# Reading a nanobody interface on a mycobacterial HhH-GPD protein

The target is a base excision DNA repair protein of the HhH-GPD family from Mycobacterium, possibly one domain of it. Proteins of this family help remove damaged bases from DNA.

Target sequence: MWPAGEPDGNELLRRLKGLPGFGEQKARIFLALLGKQYGVTPKGWQVAAGEFGQPGTYLSVADIVDAGSLGQVRSHKRQRKAAAKAEGKAPT

The binder is a nanobody of 116 residues, numbered sequentially along the chain shown.

Starting design: QVQLVESGGGLVQPGGRLRLSCAASGFALSNYYVQWYRQSPGTERELVAAIFSLIGFTDYGDSVKGRFTISRDNAKTTVYLEMNSLKPEDTATYYCSARNRHNHYWGRGTQVTVSS

In silico complex, binder last:
């Protein structure tokens, strides 16, 4: 049944964004996770996942497959956290 | 050692209900993208439903949307397909599959026949 009834990458992204608490970025990360780590690769999934669909990057949980890639993603996350901390002091 | 086994198929009247089970043996389905497919003789395999076990995401083919529900148990070893308002065109062999980055497993299928 190739690929009868299967959504393309943009349609799968749209369906992920329909979940409670799923904004654009979270949906793109999970689309990338499905493609990179679950073999769910509908037509156009890499483009639909935006930066998170790019091969050979270490941007999100979609890129973690071993201790090395975990370290690279954590390093990226520390850099983003440092940038956000410099920006994100907000009064309560 | 590692198996997917479908069950719950059978003969049912139009408008009836069935619940299919896809049981994993030797692994947990929580780390797998799980799909139900169906195929009638002389046709191509059709995607029926999917569940992304990590986040509980569910999806359905257009022909079954609103009538079928995919779910999983709390033990995360069994995925269900609840089929309501069954029609003769739902007659098929139903297959469960589970995949991650290392493995893609298929069950042998269970027959569903909807007939007067």
């Amino acid at each position: 049944m190739w690929p009868a009834g299967e959504p393309d990458g943009n349609e799968l992204l749209r369906r992920l964004k329909g979940l409670p608490g799923f904004g654009e970025q979270k949906a793109r990360i999970f689309l990338a996770l499905l493609g990179k780590q679950y073999g769910v690769t509908p037509k156009g999934w890499q483009v639909a996942a935006g930066e998170f669909g790019q091969p050979g990057t270490y941007l999100s949980v979609a890129d973690i497959v071993d201790a090395g890639s975990l370290g690279q993603v954590r390093s990226h996350k520390r850099q983003r956290k440092a940038a956000a901390k410099a920006e994100g002091k907000a009064p309560t | 050692q590692v198996q997917l086994v479908e069950s719950g198929g059978g003969l049912v009247q139009p408008g009836g209900r069935l619940r299919l089970s896809c049981a994993a043996s030797g692994f947990a389905l929580s780390n797998y993208y799980v799909q139900w497919y169906r195929q009638s003789p002389g046709t191509e395999r059709e995607l029926v439903a999917a569940i992304f076990s990590l986040i509980g995401f569910t999806d359905y083919g257009d022909s079954v949307k609103g009538r079928f529900t995919i779910s999983r148990d709390n033990a995360k070893t069994t995925v269900y397909l609840e089929m309501n308002s069954l029609k003769p065109e739902d007659t098929a062999t139903y297959y469960c599959s589970a995949r991650n980055r290392h493995n893609h497993y298929w069950g042998r299928g269970t027959q569903v026949t909807v007939s007067s």

Everything below, structures and binding outcomes alike, was predicted by computation from models of the two proteins together; nothing was measured.

## The site and the starting contacts

The target's site combines helical residues, among them Leu12, Arg15, Leu16, Phe30, Leu33, Leu34 and Tyr38, with loop residues such as Ala4, Glu6, Leu19, Phe22, Gly39 and Val40. It is largely greasy, with a positive charge at Arg15.

In the starting model, the binder's Tyr33 (CDR1) lay against target Leu34, Tyr38 and Val40. From CDR2, Phe52 covered Leu33, Leu34 and Tyr38, Ile55 met Leu19, Phe22 and Phe30, and Phe57 sat among Leu12, Arg15, Leu16 and Leu19. Binder Asp59 formed a salt bridge with Arg15. In CDR3, Asn100 touched Tyr38 and Arg101 paired backbone to backbone with Gln37.

## CDR1 and CDR2 over the Tyr38 helix

Predicted binding affinity following phenylalanine 52 to lysine turned out far lower than that of the best design so far, at this point the starting design, which was kept. Phe52 had packed on target Leu33, Leu34 and Tyr38. The lysine could not be placed reliably, so its contacts are unknown. A likely reason is that a charged side chain suits this greasy surface poorly.

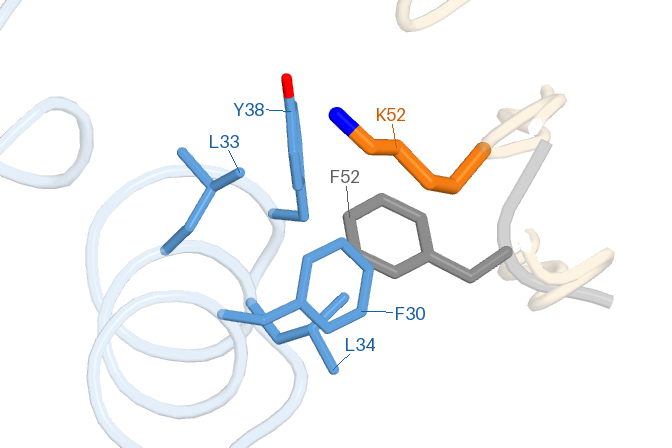
Close-up of phenylalanine 52 to lysine, with the old side chain gray, the new one orange and the target's Phe30, Leu33, Leu34 and Tyr38 blue. Only one of the repeated predictions is pictured each time, with dashes for its possible hydrogen bonds; the description keeps to bonds found in a majority of the models.

According to the prediction, the tyrosine 33 to histidine variant bound the target far worse than the best design so far, which stayed in place. Tyr33 had rested on target Leu34, Tyr38 and Val40; the histidine's position was uncertain. Histidine is smaller and more polar, which probably suits these neighbors less well.

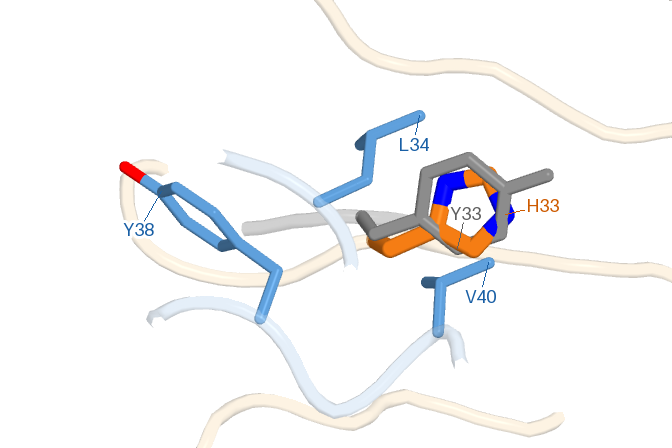
Close-up of tyrosine 33 to histidine, with the target's Leu34, Tyr38 and Val40.

In the model, the asparagine 31 to glutamate variant associated with the target more readily than the best design so far, and it was carried forward. Residue 31, in CDR1, made only slight contact with target Tyr38 before and after, so contacts do not explain the gain. The target has more basic than acidic residues, so the added negative charge may have helped at a distance.

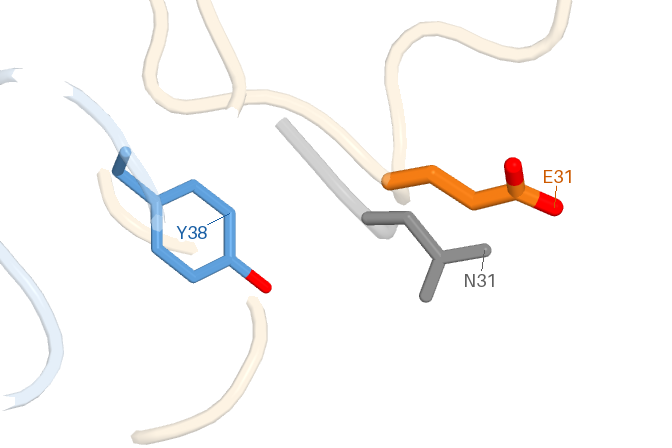
Close-up of asparagine 31 to glutamate, with the target's Tyr38.

If I had to sum up the predicted effect of leucine 54 to isoleucine in a word, it would be neutral, and the best design so far was retained. Leu54, in CDR2, had grazed target Phe30, Leu33 and Tyr38; the isoleucine grazed only Tyr38. The two side chains are equally large and greasy, which probably explains the small effect.

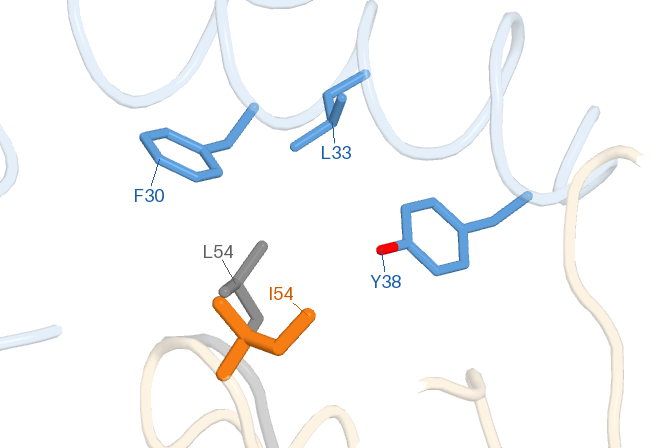
Close-up of leucine 54 to isoleucine, with the target's Phe30, Leu33 and Tyr38.

Relative to the best design so far, phenylalanine 52 to tryptophan was predicted to strengthen the association with the target, and it was carried forward. The tryptophan kept the packing on target Leu33, Leu34 and Tyr38, added Phe30, and formed a hydrogen bond with Tyr38. Its larger aromatic surface, with some polar character, plausibly accounts for the gain.

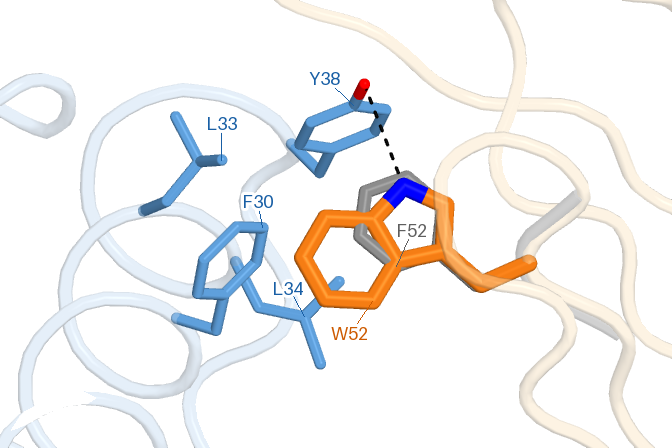
Close-up of phenylalanine 52 to tryptophan, with the target's Phe30, Leu33, Leu34 and Tyr38.

## The Gly39 loop and the hydrophobic helices

Predicted binding affinity following arginine 99 to lysine turned out about unchanged, so the best design so far was kept. Arg99, in CDR3, had used its side chain to hydrogen-bond the backbone of target Gly39 while packing on Val40. Lysine preserved both contacts and also packed on Gly39. Both side chains are long and positively charged, which likely made them interchangeable.

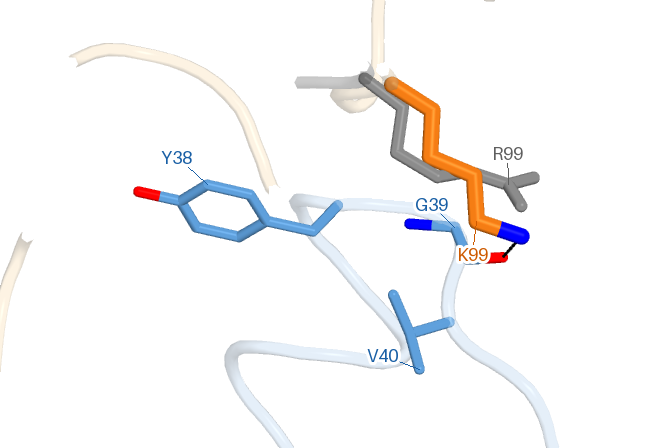
Close-up of arginine 99 to lysine, with the target's Tyr38, Gly39 and Val40.

According to the prediction, the phenylalanine 57 to leucine variant bound the target far worse than the best design so far, which was retained. Phe57, in CDR2, had packed among target Leu12, Arg15, Leu16 and Leu19, whereas the leucine had no dependable position. Leucine is greasy too, so the loss probably reflects its smaller size and missing aromatic ring.

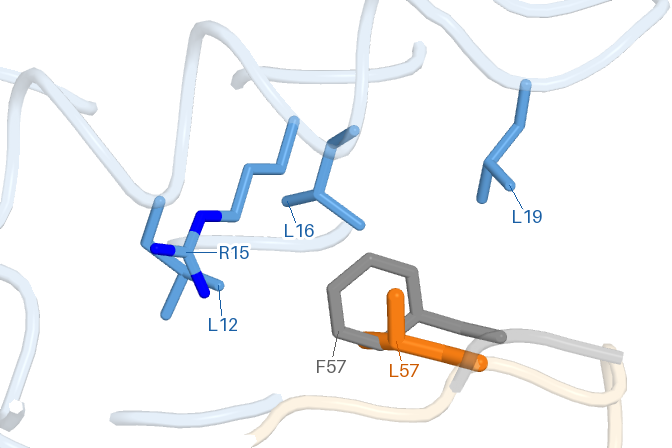
Close-up of phenylalanine 57 to leucine, with the target's Leu12, Arg15, Leu16 and Leu19.

In the model, the tryptophan 52 to leucine variant associated with the target far less readily than the best design so far, which stayed in place. Trp52 had covered target Phe30, Leu33, Leu34 and Tyr38 and hydrogen-bonded Tyr38; leucine touched only Tyr38. Binder Ile55 also lost its packing on Leu19, and Phe57 its packing on Arg15. The smaller side chain probably left too much of the surface uncovered.

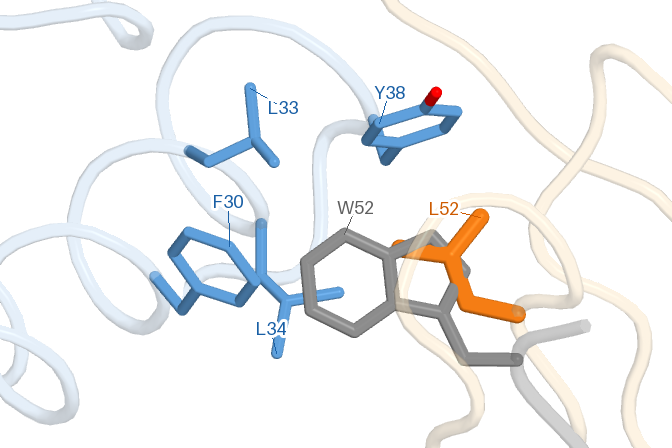
Close-up of tryptophan 52 to leucine, with the target's Phe30, Leu33, Leu34 and Tyr38.

If I had to sum up the predicted effect of tyrosine 33 to leucine, it would be far worse, and the best design so far was kept. Tyr33 had packed on target Leu34, Tyr38 and Val40; the leucine could not be located with confidence. Greasy character alone was apparently not enough here, perhaps because leucine lacks tyrosine's size and aromatic ring.

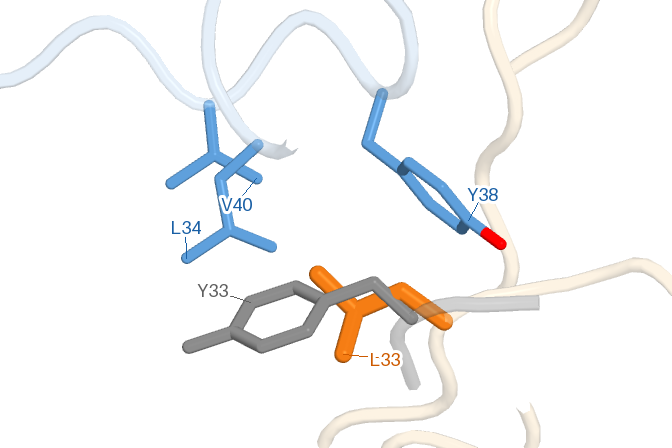
Close-up of tyrosine 33 to leucine, with the target's Leu34, Tyr38 and Val40.

## Gln37, Arg15 and Tyr38

Relative to the best design so far, arginine 101 to glutamate was predicted to weaken the association with the target, and it was not carried forward. In CDR3, residue 101 kept its backbone-to-backbone hydrogen bond and its packing with target Gln37, but lost contact with Val65. The reversal from positive to negative charge may also have counted against it.

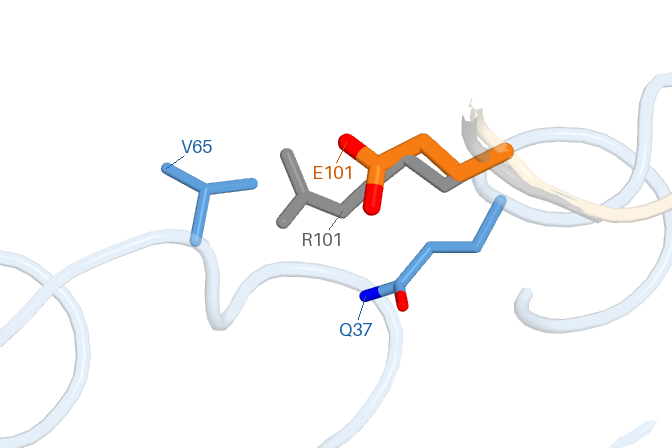
Close-up of arginine 101 to glutamate, with the target's Gln37 and Val65.

Predicted binding affinity following aspartate 59 to tyrosine turned out far lower than that of the best design so far, which was retained. Asp59, in CDR2, had formed a salt bridge with target Arg15. Tyrosine still packed on Arg15, touched Pro7 and hydrogen-bonded the backbone of Gly5, yet these additions did not compensate. The likeliest cause is the loss of the negative charge facing Arg15.

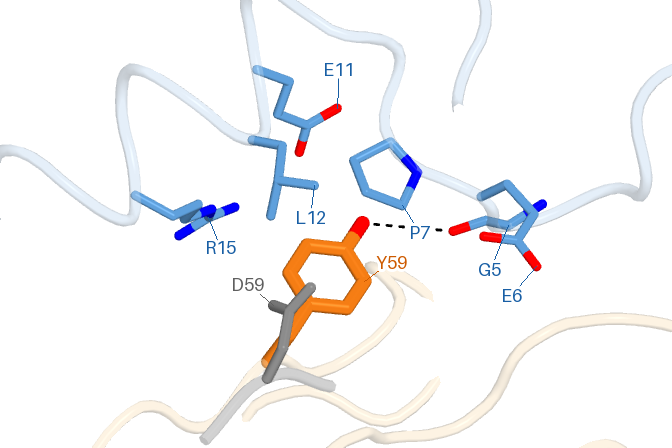
Close-up of aspartate 59 to tyrosine, with the target's Gly5, Glu6, Pro7, Glu11, Leu12 and Arg15.

According to the prediction, the arginine 101 to asparagine variant bound the target about as well as the best design so far, which stayed in place. Asparagine kept the backbone pairing and packing with target Gln37 and gained a side-chain hydrogen bond to the backbone of Lys36. Like glutamate, it lost Val65. That makes glutamate's negative charge a likelier problem than the missing Val65 contact.

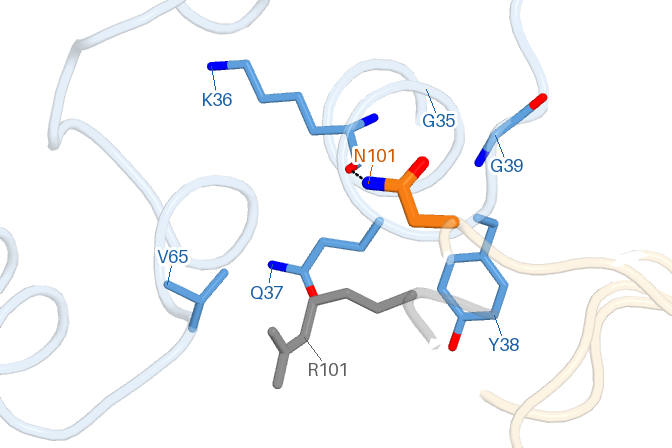
Close-up of arginine 101 to asparagine, with the target's Gly35, Lys36, Gln37, Tyr38, Gly39 and Val65.

In the model, the tyrosine 33 to valine variant associated with the target far less readily than the best design so far, which was kept. The tyrosine's packing on target Leu34, Tyr38 and Val40 was replaced by a side chain with no trustworthy placement. Valine is smaller still than leucine and probably cannot fill the same space.

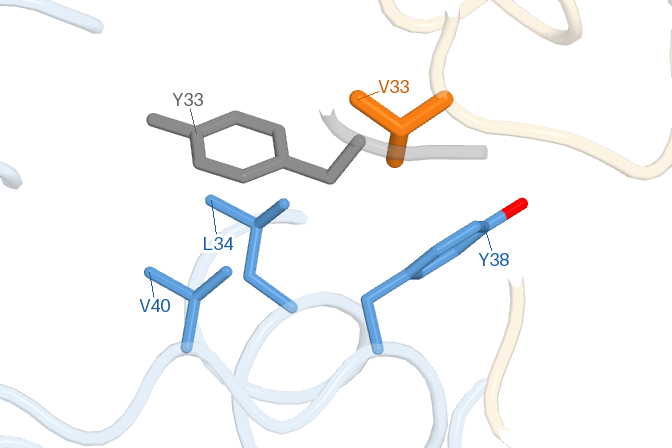
Close-up of tyrosine 33 to valine, with the target's Leu34, Tyr38 and Val40.

## CDR3, CDR2 and the outer edge of CDR1

If I had to sum up the predicted effect of arginine 99 to tyrosine, it would be far worse, and the best design so far was retained. Arg99 had hydrogen-bonded the backbone of target Gly39 and packed on Val40; the tyrosine's contacts could not be determined. Since lysine had been tolerated, a long, positively charged side chain seems to matter here.

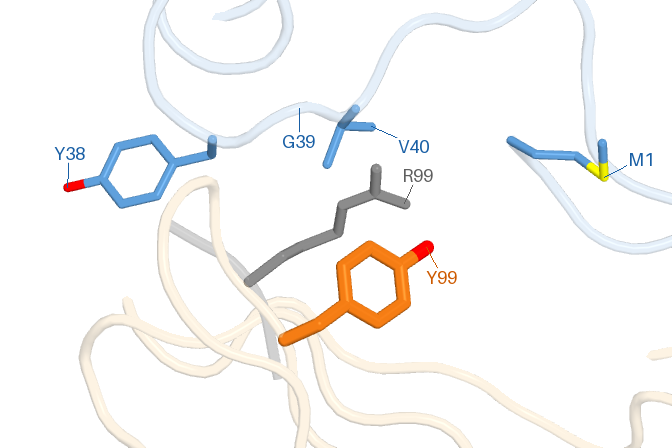
Close-up of arginine 99 to tyrosine, with the target's Met1, Tyr38, Gly39 and Val40.

Relative to the best design so far, phenylalanine 57 to serine was predicted to weaken the association with the target greatly, and it was not carried forward. Phe57's packing on target Leu12, Arg15, Leu16 and Leu19 gave way to a serine of uncertain position. Serine is small and polar, a probable mismatch for this mostly greasy patch.

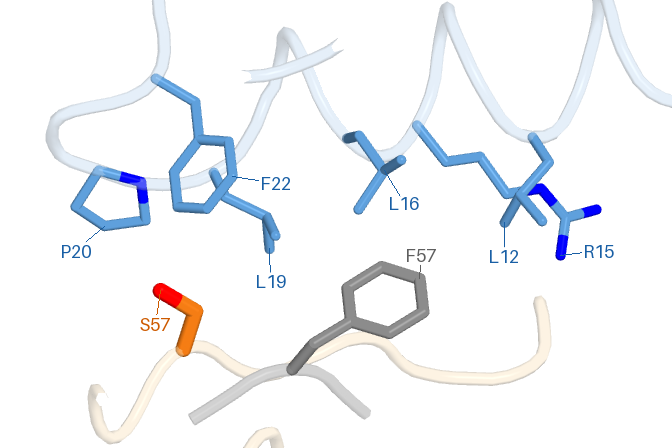
Close-up of phenylalanine 57 to serine, with the target's Leu12, Arg15, Leu16, Leu19, Pro20 and Phe22.

Predicted binding affinity following tryptophan 52 to valine turned out far lower than that of the best design so far, which stayed in place. Trp52 had packed on target Phe30, Leu33, Leu34 and Tyr38 and hydrogen-bonded Tyr38. Valine could not be positioned reliably; it is probably too small to replace that broad aromatic surface.

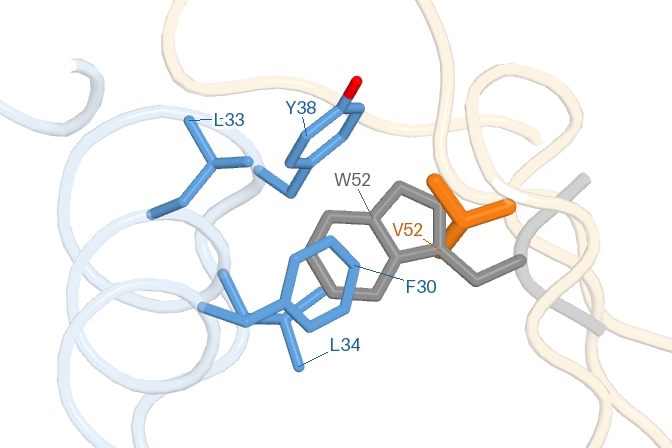
Close-up of tryptophan 52 to valine, with the target's Phe30, Leu33, Leu34 and Tyr38.

According to the prediction, the asparagine 100 to lysine variant bound the target better than the best design so far, and it was carried forward. Residue 100, in CDR3, packed on target Tyr38 before and after. Meanwhile, binder Arg99 lost its packing on Val40 and Arg101 its packing on Gln37. The listed contacts therefore do not explain the improvement.

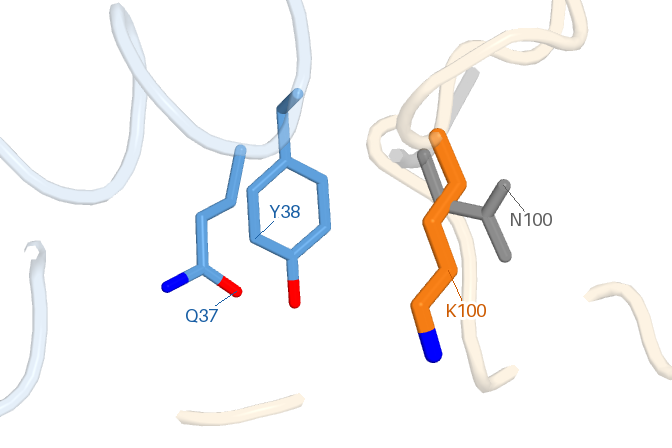
Close-up of asparagine 100 to lysine, with the target's Gln37 and Tyr38.

In the model, the glutamate 31 to tyrosine variant associated with the target less readily than the best design so far, which was kept. Both side chains only grazed target Tyr38, so contacts again say little. Losing the negative charge is a plausible reason, in keeping with the earlier gain from glutamate.

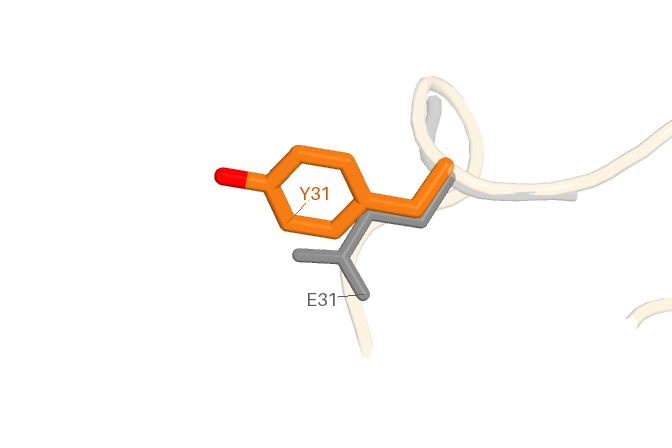
Close-up of glutamate 31 to tyrosine, with no target residue near enough to be drawn.

## The best design overall

The best design carried glutamate 31, tryptophan 52 and lysine 100, and was predicted to bind far better than the starting design.

Final design: QVQLVESGGGLVQPGGRLRLSCAASGFALSEYYVQWYRQSPGTERELVAAIWSLIGFTDYGDSVKGRFTISRDNAKTTVYLEMNSLKPEDTATYYCSARKRHNHYWGRGTQVTVSS

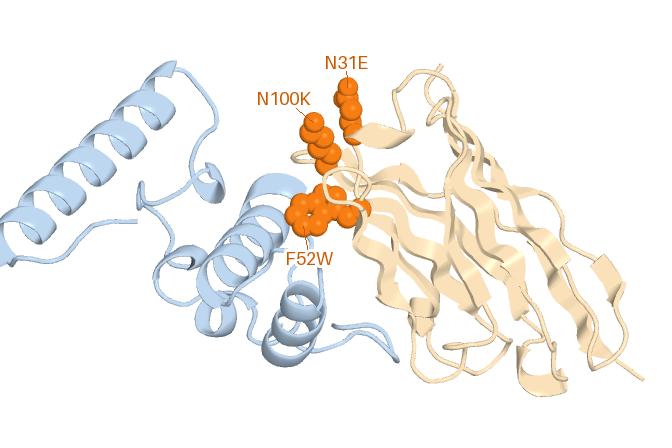
The whole final complex, with the target pale blue, the binder pale orange and the side chains that differ from the start shown as orange spheres.

## What this target wants from a binder

The predictions favor broad aromatic side chains over the target's greasy helices. Position 52 did best with tryptophan, and phenylalanine was better than lysine; leucine and valine fell far short of tryptophan. Position 33 favored tyrosine over histidine, leucine and valine, and position 57 favored phenylalanine over leucine and serine. Small or charged replacements at these contact points are best avoided.

Around that core, charge deserves care. An acid at position 59 suits target Arg15, and tyrosine was a poor substitute despite new contacts. Position 99 accepted arginine or lysine, either of which can reach the backbone of Gly39, but not tyrosine. Position 101 tolerated arginine or asparagine, while glutamate was unfavorable.

Glutamate at 31 and lysine at 100 were each favored when changed alone, though their contacts leave the reasons open. Position 54 accepted leucine or isoleucine alike. Ile55, which packs on target Leu19, Phe22 and Phe30, was never varied, so its importance remains an inference from the model.